# Nanobody recognition of a PadR-like regulator

The target was a PadR-like family transcriptional regulator from Deinococcus.

Target sequence: MPPRMTPQTIAVLLALAQDFDHDHYGFDLLRQTGLQSGTVYPALIRLETHGLVRHFWEEIDPTQAGRPRRRLYRLTASGIELARQLQGRQTGQGVGALA

Starting nanobody, numbered sequentially along the chain: DVQLVESGGGLVQPGGSLRLSCAYSGSSFRILRIDWYRQAPGKERELVAGIILDDDIYADSTNYADSVKGRFTISRDSAKNTVYLQMNSLKPEDTAVYYCNAFAVEDDEEYDYWGQGTQVTVSS

The two are predicted to dock like this:
């Protein structure tokens, strides 16, 4: 089943694509897109369900850090390819803010 | 907080069946999905099956690891706030501690909640 590519989901994908060589916290994506958590995290799940994003847990000891481990997100190869296609189509009509 | 209570693990012969249950609670959190993971001795914890709970995503959409497709079924009973993992045609390779995981959002924070794990042993 193809992913729903709402403008908000595209904005999350493109935020990850701006720095696809690094893992991203969800809260960094909130700041980058200006979207609410109730939009960003469901978008990440949609993208992951379709093989465009994957997550990892950060490598911290929760006891020493005093907090639980958070998810980190990165594009898959398929996610990078789709982002490149969408960036080629966004001439003059951006979806969400990309710095 | 989200609380997870797991049950249903045990010892079973190859070819047998078990049903694991993950009862979840937590009125202030939006649970987006629940997953079952497993960890065998000396191996990394791996995803077995997941189900999306959230109405703004593909609610009730499921996914499975290739190693369990056709044998395991994840489902939910929203009236009981419980997710099930029906495990059929069990193999010795399925022996592991099985963990329930809930991914939830509150305010601007994301949380992963985990159960304590339940042992599944498949042995003749």
């Amino acid at each position: 089943m193809p992913p729903r590519m709402t403008p908000q989901t595209i904005a999350v994908l493109l935020a990850l694509a701006q720095d696809f060589d690094h893992d991203h916290y969800g809260f960094d994506l909130l700041r980058q897109t200006g979207l609410q958590s109730g939009t960003v995290y469901p978008a990440l799940i949609r993208l992951e369900t379709h093989g465009l994003v994957r997550h990892f847990w950060e490598e911290i000891d929760p006891t020493q850090a005093g907090r639980p481990r958070r998810r980190l997100y990165r594009l898959t190869a398929s996610g990078i390819e789709l982002a490149r296609q969408l960036q080629g189509r966004q001439t003059g009509q951006g979806v969400g803010a990309l710095a | 907080d989200v609380q997870l209570v797991e049950s249903g693990g045990g010892l079973v012969q190859p070819g047998g069946s078990l049903r694991l249950s993950c009862a979840y609670s937590g009125s202030s959190f939006r649970i987006l999905r629940i997953d079952w993971y497993r960890q065998a001795p000396g191996k990394e914890r791996e995803l077995v099956a997941g189900i999306i709970l959230d109405d703004d995503i593909y609610a009730d959409s499921t996914n499975y690891a290739d190693s369990v497709k056709g044998r395991f079924t994840i489902s939910r009973d929203s009236a009981k706030n419980t997710v099930y993992l029906q495990m059929n045609s069990l193999k010795p390779e399925d022996t592991a501690v099985y963990y329930c995981n809930a991914f939830a959002v509150e305010d601007d924070e994301e949380y992963d909640y985990w159960g304590q794990g339940t042992q599944v042993t498949v042995s003749s």

Every structure and binding outcome here was computed, and none was measured.

## CDR3 and the target's Y41 and R67–R71 region

The first mutant carried E110->S in CDR3, replacing a glutamate that hydrogen-bonded to and packed on target Y41. In silico, the mutation raised affinity greatly, and this mutant became the parent. Serine kept only the packing, but binder D108 gained a backbone hydrogen bond to Y41 and touched target F27, while binder Y111 reached target P68. Binder D56 lost a backbone bond to target R46. The smaller side chain probably let CDR3 settle closer.

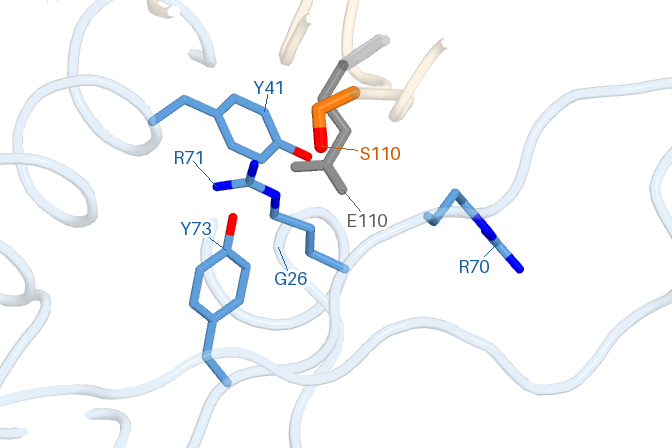
E110->S near target Y41, R70 and R71, with the old side chain gray, the new one orange and the target blue. Here and below, any dashes link polar atoms that lie close in one sampled model; the text goes by what most predictions agree on, which may be fewer bonds.

E109->D and Y111->F altered a salt bridge to target R70 and a ring lying on target R67, P68 and R70. The predicted effect was favorable, and both mutations entered the parent. The shorter acid kept the bridge and added packing on R70, while phenylalanine retained the ring's contacts. A closer fit may have helped, though neither mutation could be credited alone.

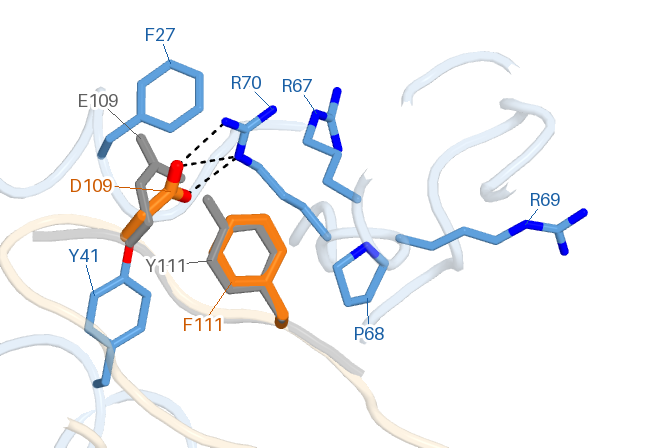
E109->D and Y111->F beside target R67, P68 and R70.

D108->V and D112->R replaced two aspartates. D108 touched target L30 and Y41, while D112 packed on target W57, bonded backbone to backbone with R69 and formed a salt bridge with R71. The mutant was probably a far weaker binder than the parent, and could not be placed reliably on the target. Repulsion between the new arginine and R71 was a plausible cause, although the valine may have contributed.

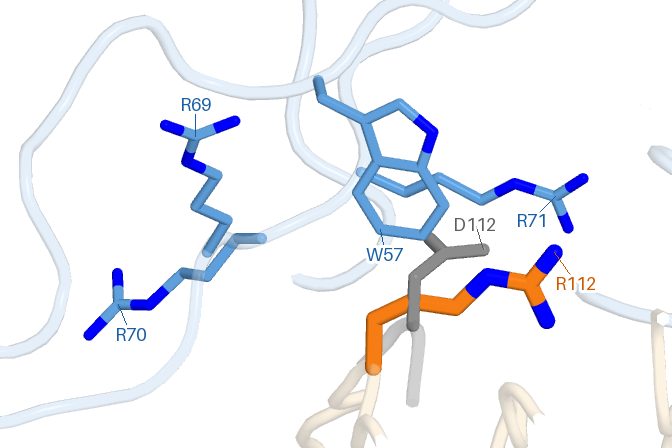
D112->R near target W57, R69 and R71.

D108->E lengthened the acid that packed on target L30 and bonded through its backbone to Y41. The model suggested essentially unchanged recognition, and the parent stayed. Both contacts persisted, so the extra methylene was apparently accommodated.

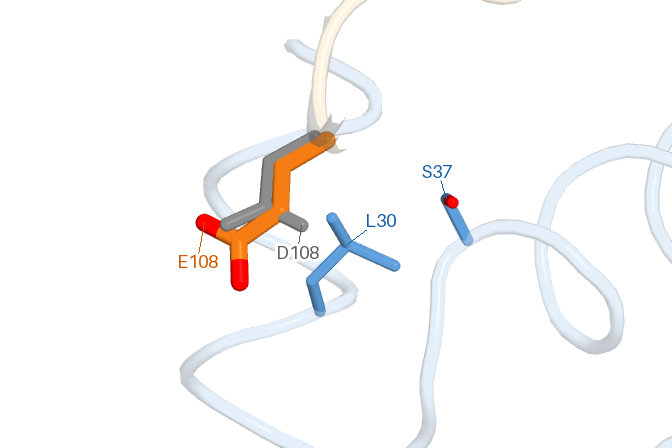
D108->E beside target L30 and S37.

## CDR1 and CDR3 around target I45 and R71

D35->W replaced a CDR1 residue that grazed target R71, and D107->T replaced one whose backbone bonded to target S37. Introducing the pair sharply decreased predicted affinity. Threonine kept the bond, and tryptophan found no lasting target contact. These contacts explained little, but added bulk or the loss of two acids facing an arginine-rich surface may have mattered.

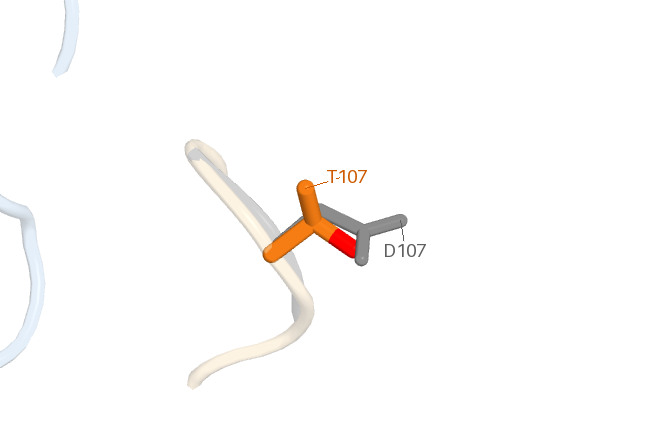
D107->T, with no target residue near enough to be drawn.

R33->N shortened a CDR1 side chain that packed on target I45. In silico, affinity fell, and the mutation was dropped. Asparagine only brushed target I45 and R71, suggesting that the position benefited from length, positive charge or both.

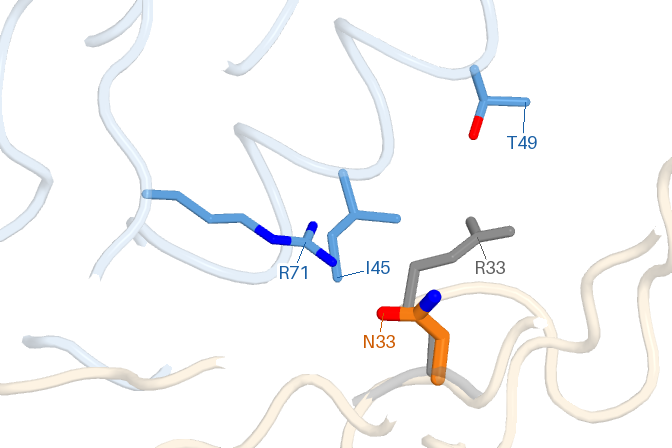
R33->N near target I45, T49 and R71.

S110->L and Y113->V changed CDR3 residues resting on target Y41 and P68, respectively. The computed verdict was strongly unfavorable, and no dependable binding arrangement emerged. Leucine may have brought back the crowding that serine had relieved, but valine's share was unknown.

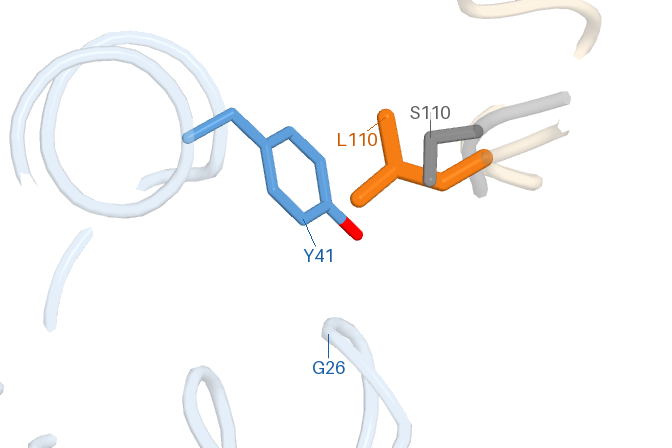
S110->L beside target G26 and Y41.

F103->M replaced a CDR3 ring packed on target I45 and R71, while S110->R enlarged the serine against target Y41. Carrying both, the nanobody was probably a much weaker binder than the parent. Methionine kept the ring's partners and reached Y41, but arginine made no steady contact. Despite gains elsewhere, binder D108 lost its bond to Y41 and binder D109 its bridge to target R70. A large residue at 110 may again have displaced the loop.

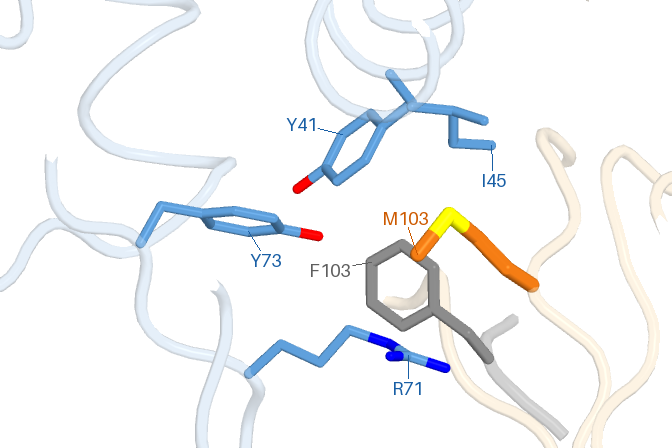
F103->M among target Y41, I45, R71 and Y73.

Y58->E changed a CDR2 residue that skimmed target R46, and F103->Y added a hydroxyl to the ring on target I45 and R71. The model suggested little effect on recognition, so neither was retained. Glutamate had no stable partner, while tyrosine preserved the packing and hydrogen-bonded to target Y73. The similar ring seemed to fit, but its extra bond brought the pair no net benefit.

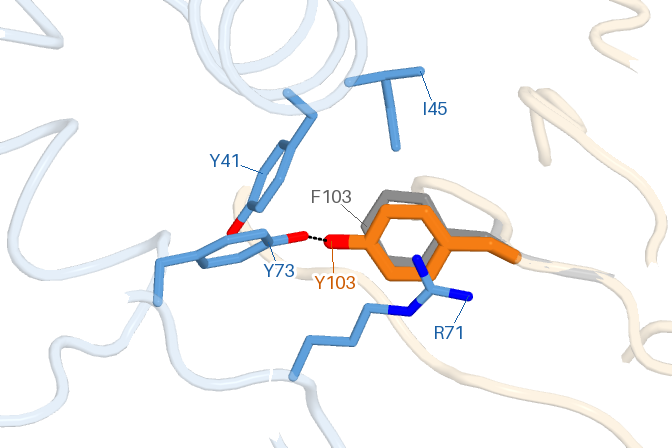
F103->Y beside target I45, R71 and Y73.

Y58->D and F103->W revisited the same positions, one skimming target R46 and the other packed on I45 and R71. Introducing them greatly decreased predicted affinity. Aspartate held no contact. Tryptophan spread onto target Y41 and Y73, while binder L32 lost target P42, so the larger ring may have pushed CDR1 aside.

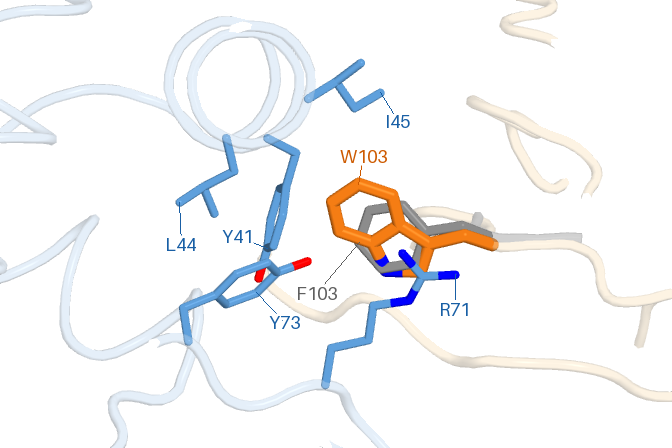
F103->W among target Y41, L44, I45, R71 and Y73.

F103->H and F111->Y made two rings more polar, the first lying on target I45 and R71, the second on R67, P68 and R70. In silico, affinity dropped steeply. Histidine hydrogen-bonded to target R71 and Y73 but left I45, and tyrosine left R67. Binder L32 and D107 also lost contacts. The new polar bonds probably could not replace hydrophobic packing, although the two mutations were not separated.

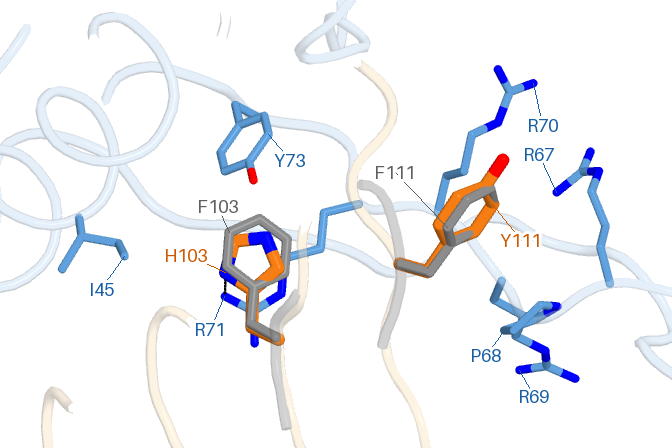
F103->H and F111->Y near target I45, P68, R70, R71 and Y73.

L32->I altered a CDR1 leucine packed on target Y41, P42 and I45, alongside F111->Y at the ring on R67, P68 and R70. The prediction was strongly unfavorable. Isoleucine lost Y41 and only grazed the other two. Tyrosine kept its packing and hydrogen-bonded to R70, though binder D109 stopped packing there. Isoleucine's earlier branch point may have fitted the helix poorly, but the restored hydroxyl could also have been costly.

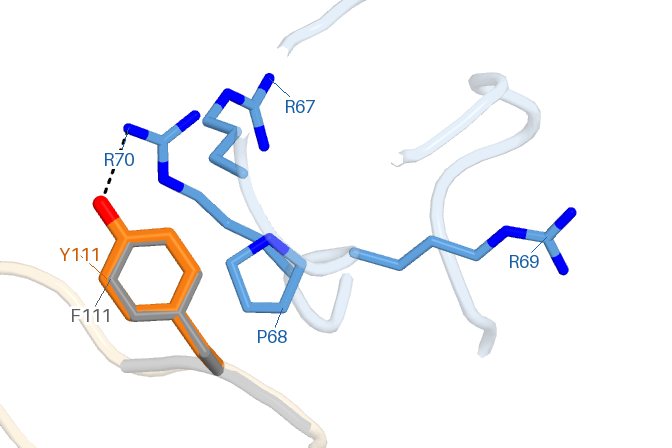
F111->Y beside target R67, P68 and R70.

## The edges of the interface and CDR2

Y113->N removed a CDR3 ring resting on target P68. The mutant was predicted to bind about as well as the parent, which was kept. Asparagine made no lasting contact, and binder D108 and D109 lost some of theirs. New interactions, including binder D35's salt bridge to target R71 and binder Y37's hydrogen bond to target W57, may have compensated.

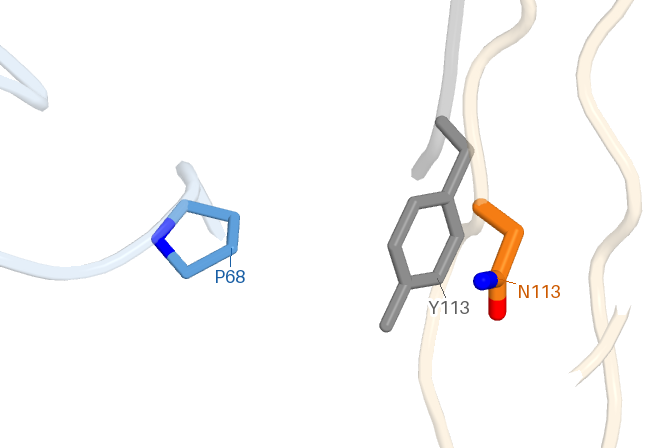
Y113->N beside target P68.

R33->K changed the arginine packed on target I45, and Y58->D the tyrosine skimming target R46. The model suggested that recognition was largely unaffected, and the parent stayed. Lysine only brushed I45, as asparagine had, so its length or charge may have counted for more than that contact. Aspartate again had no partner, and its tolerance here pointed toward W103 as the likelier problem in the earlier pairing.

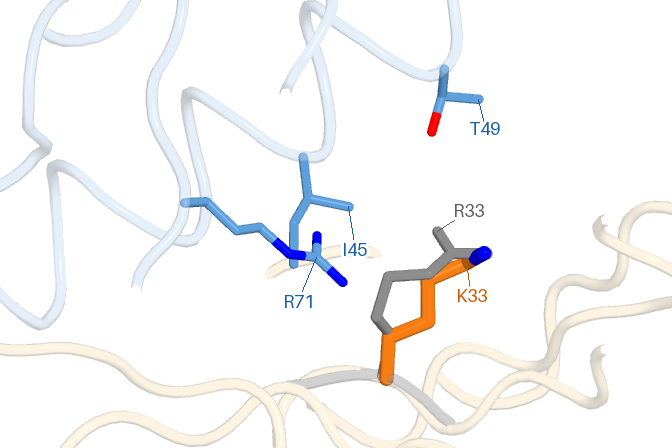
R33->K near target I45, T49 and R71.

D56->S changed a CDR2 residue in slight contact with target R46, and V105->F enlarged a CDR3 residue packed on target Y41. Introducing both increased predicted affinity, and the mutant became the parent. Phenylalanine covered target S37, G38 and Y41, and serine's backbone bonded to R46. Binder I57 and Y58 gained packing on target R46 and H50, respectively. The ring probably exploited room left by glycine's lack of a side chain, though a reseated CDR2 may have shared the credit.

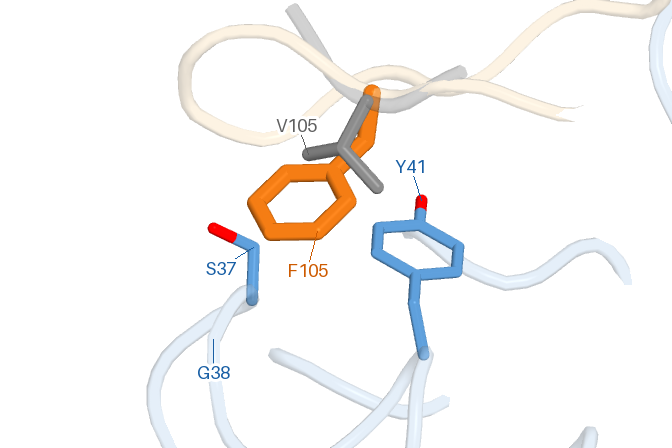
V105->F against target S37, G38 and Y41.

I52->T changed a CDR2 residue packed on target I45, and N101->H a CDR3 residue grazing target W57 and R71. In silico, affinity fell sharply, and both were discarded. Threonine kept only a faint contact with I45, binder R33 lost its own, and histidine merely brushed R71. Thinner hydrophobic cover over I45 was a plausible cause, with histidine's part unresolved.

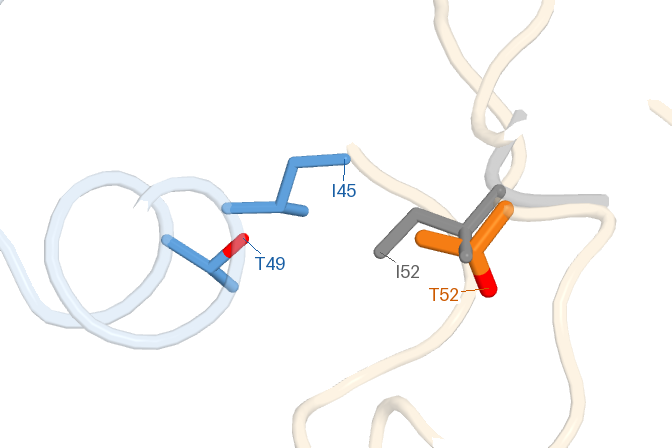
I52->T near target I45 and T49.

## The assembled interface

The best design combined D56->S, V105->F, E109->D, E110->S and Y111->F. It was predicted to bind far better than the starting nanobody, through a confidently modelled interface.

Final sequence: DVQLVESGGGLVQPGGSLRLSCAYSGSSFRILRIDWYRQAPGKERELVAGIILDDSIYADSTNYADSVKGRFTISRDSAKNTVYLQMNSLKPEDTAVYYCNAFAFEDDDSFDYWGQGTQVTVSS

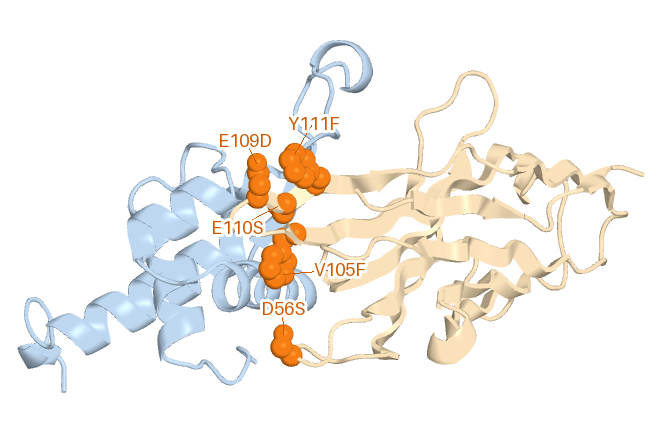
The final complex, with the target pale blue, the binder pale orange and the side chains that differ from the start as orange spheres.

The predictions favored hydrophobic cover over the target's S37–I45 helix, supplied by binder L32, I52, I57, F103 and F105. Position 103 suited a phenylalanine-sized ring, position 33 a long basic residue, and position 110 a small one beside target Y41. Against the target's arginine-rich region, they favored binder D109 at R70 and D112 at R71, with F111 lying over P68. Binder backbone hydrogen bonds from S56, D107 and D108 added anchors to target R46, S37 and Y41. Positions 58 and 113 tolerated some substitutions, and 108 accepted either acid.

Although mostly inferred from paired mutations, the changes the predictions disfavored were bulk at binder positions 35 and 110, tryptophan or histidine at 103, positive charge at 112, and any exchange of packing on target I45 for polar contacts.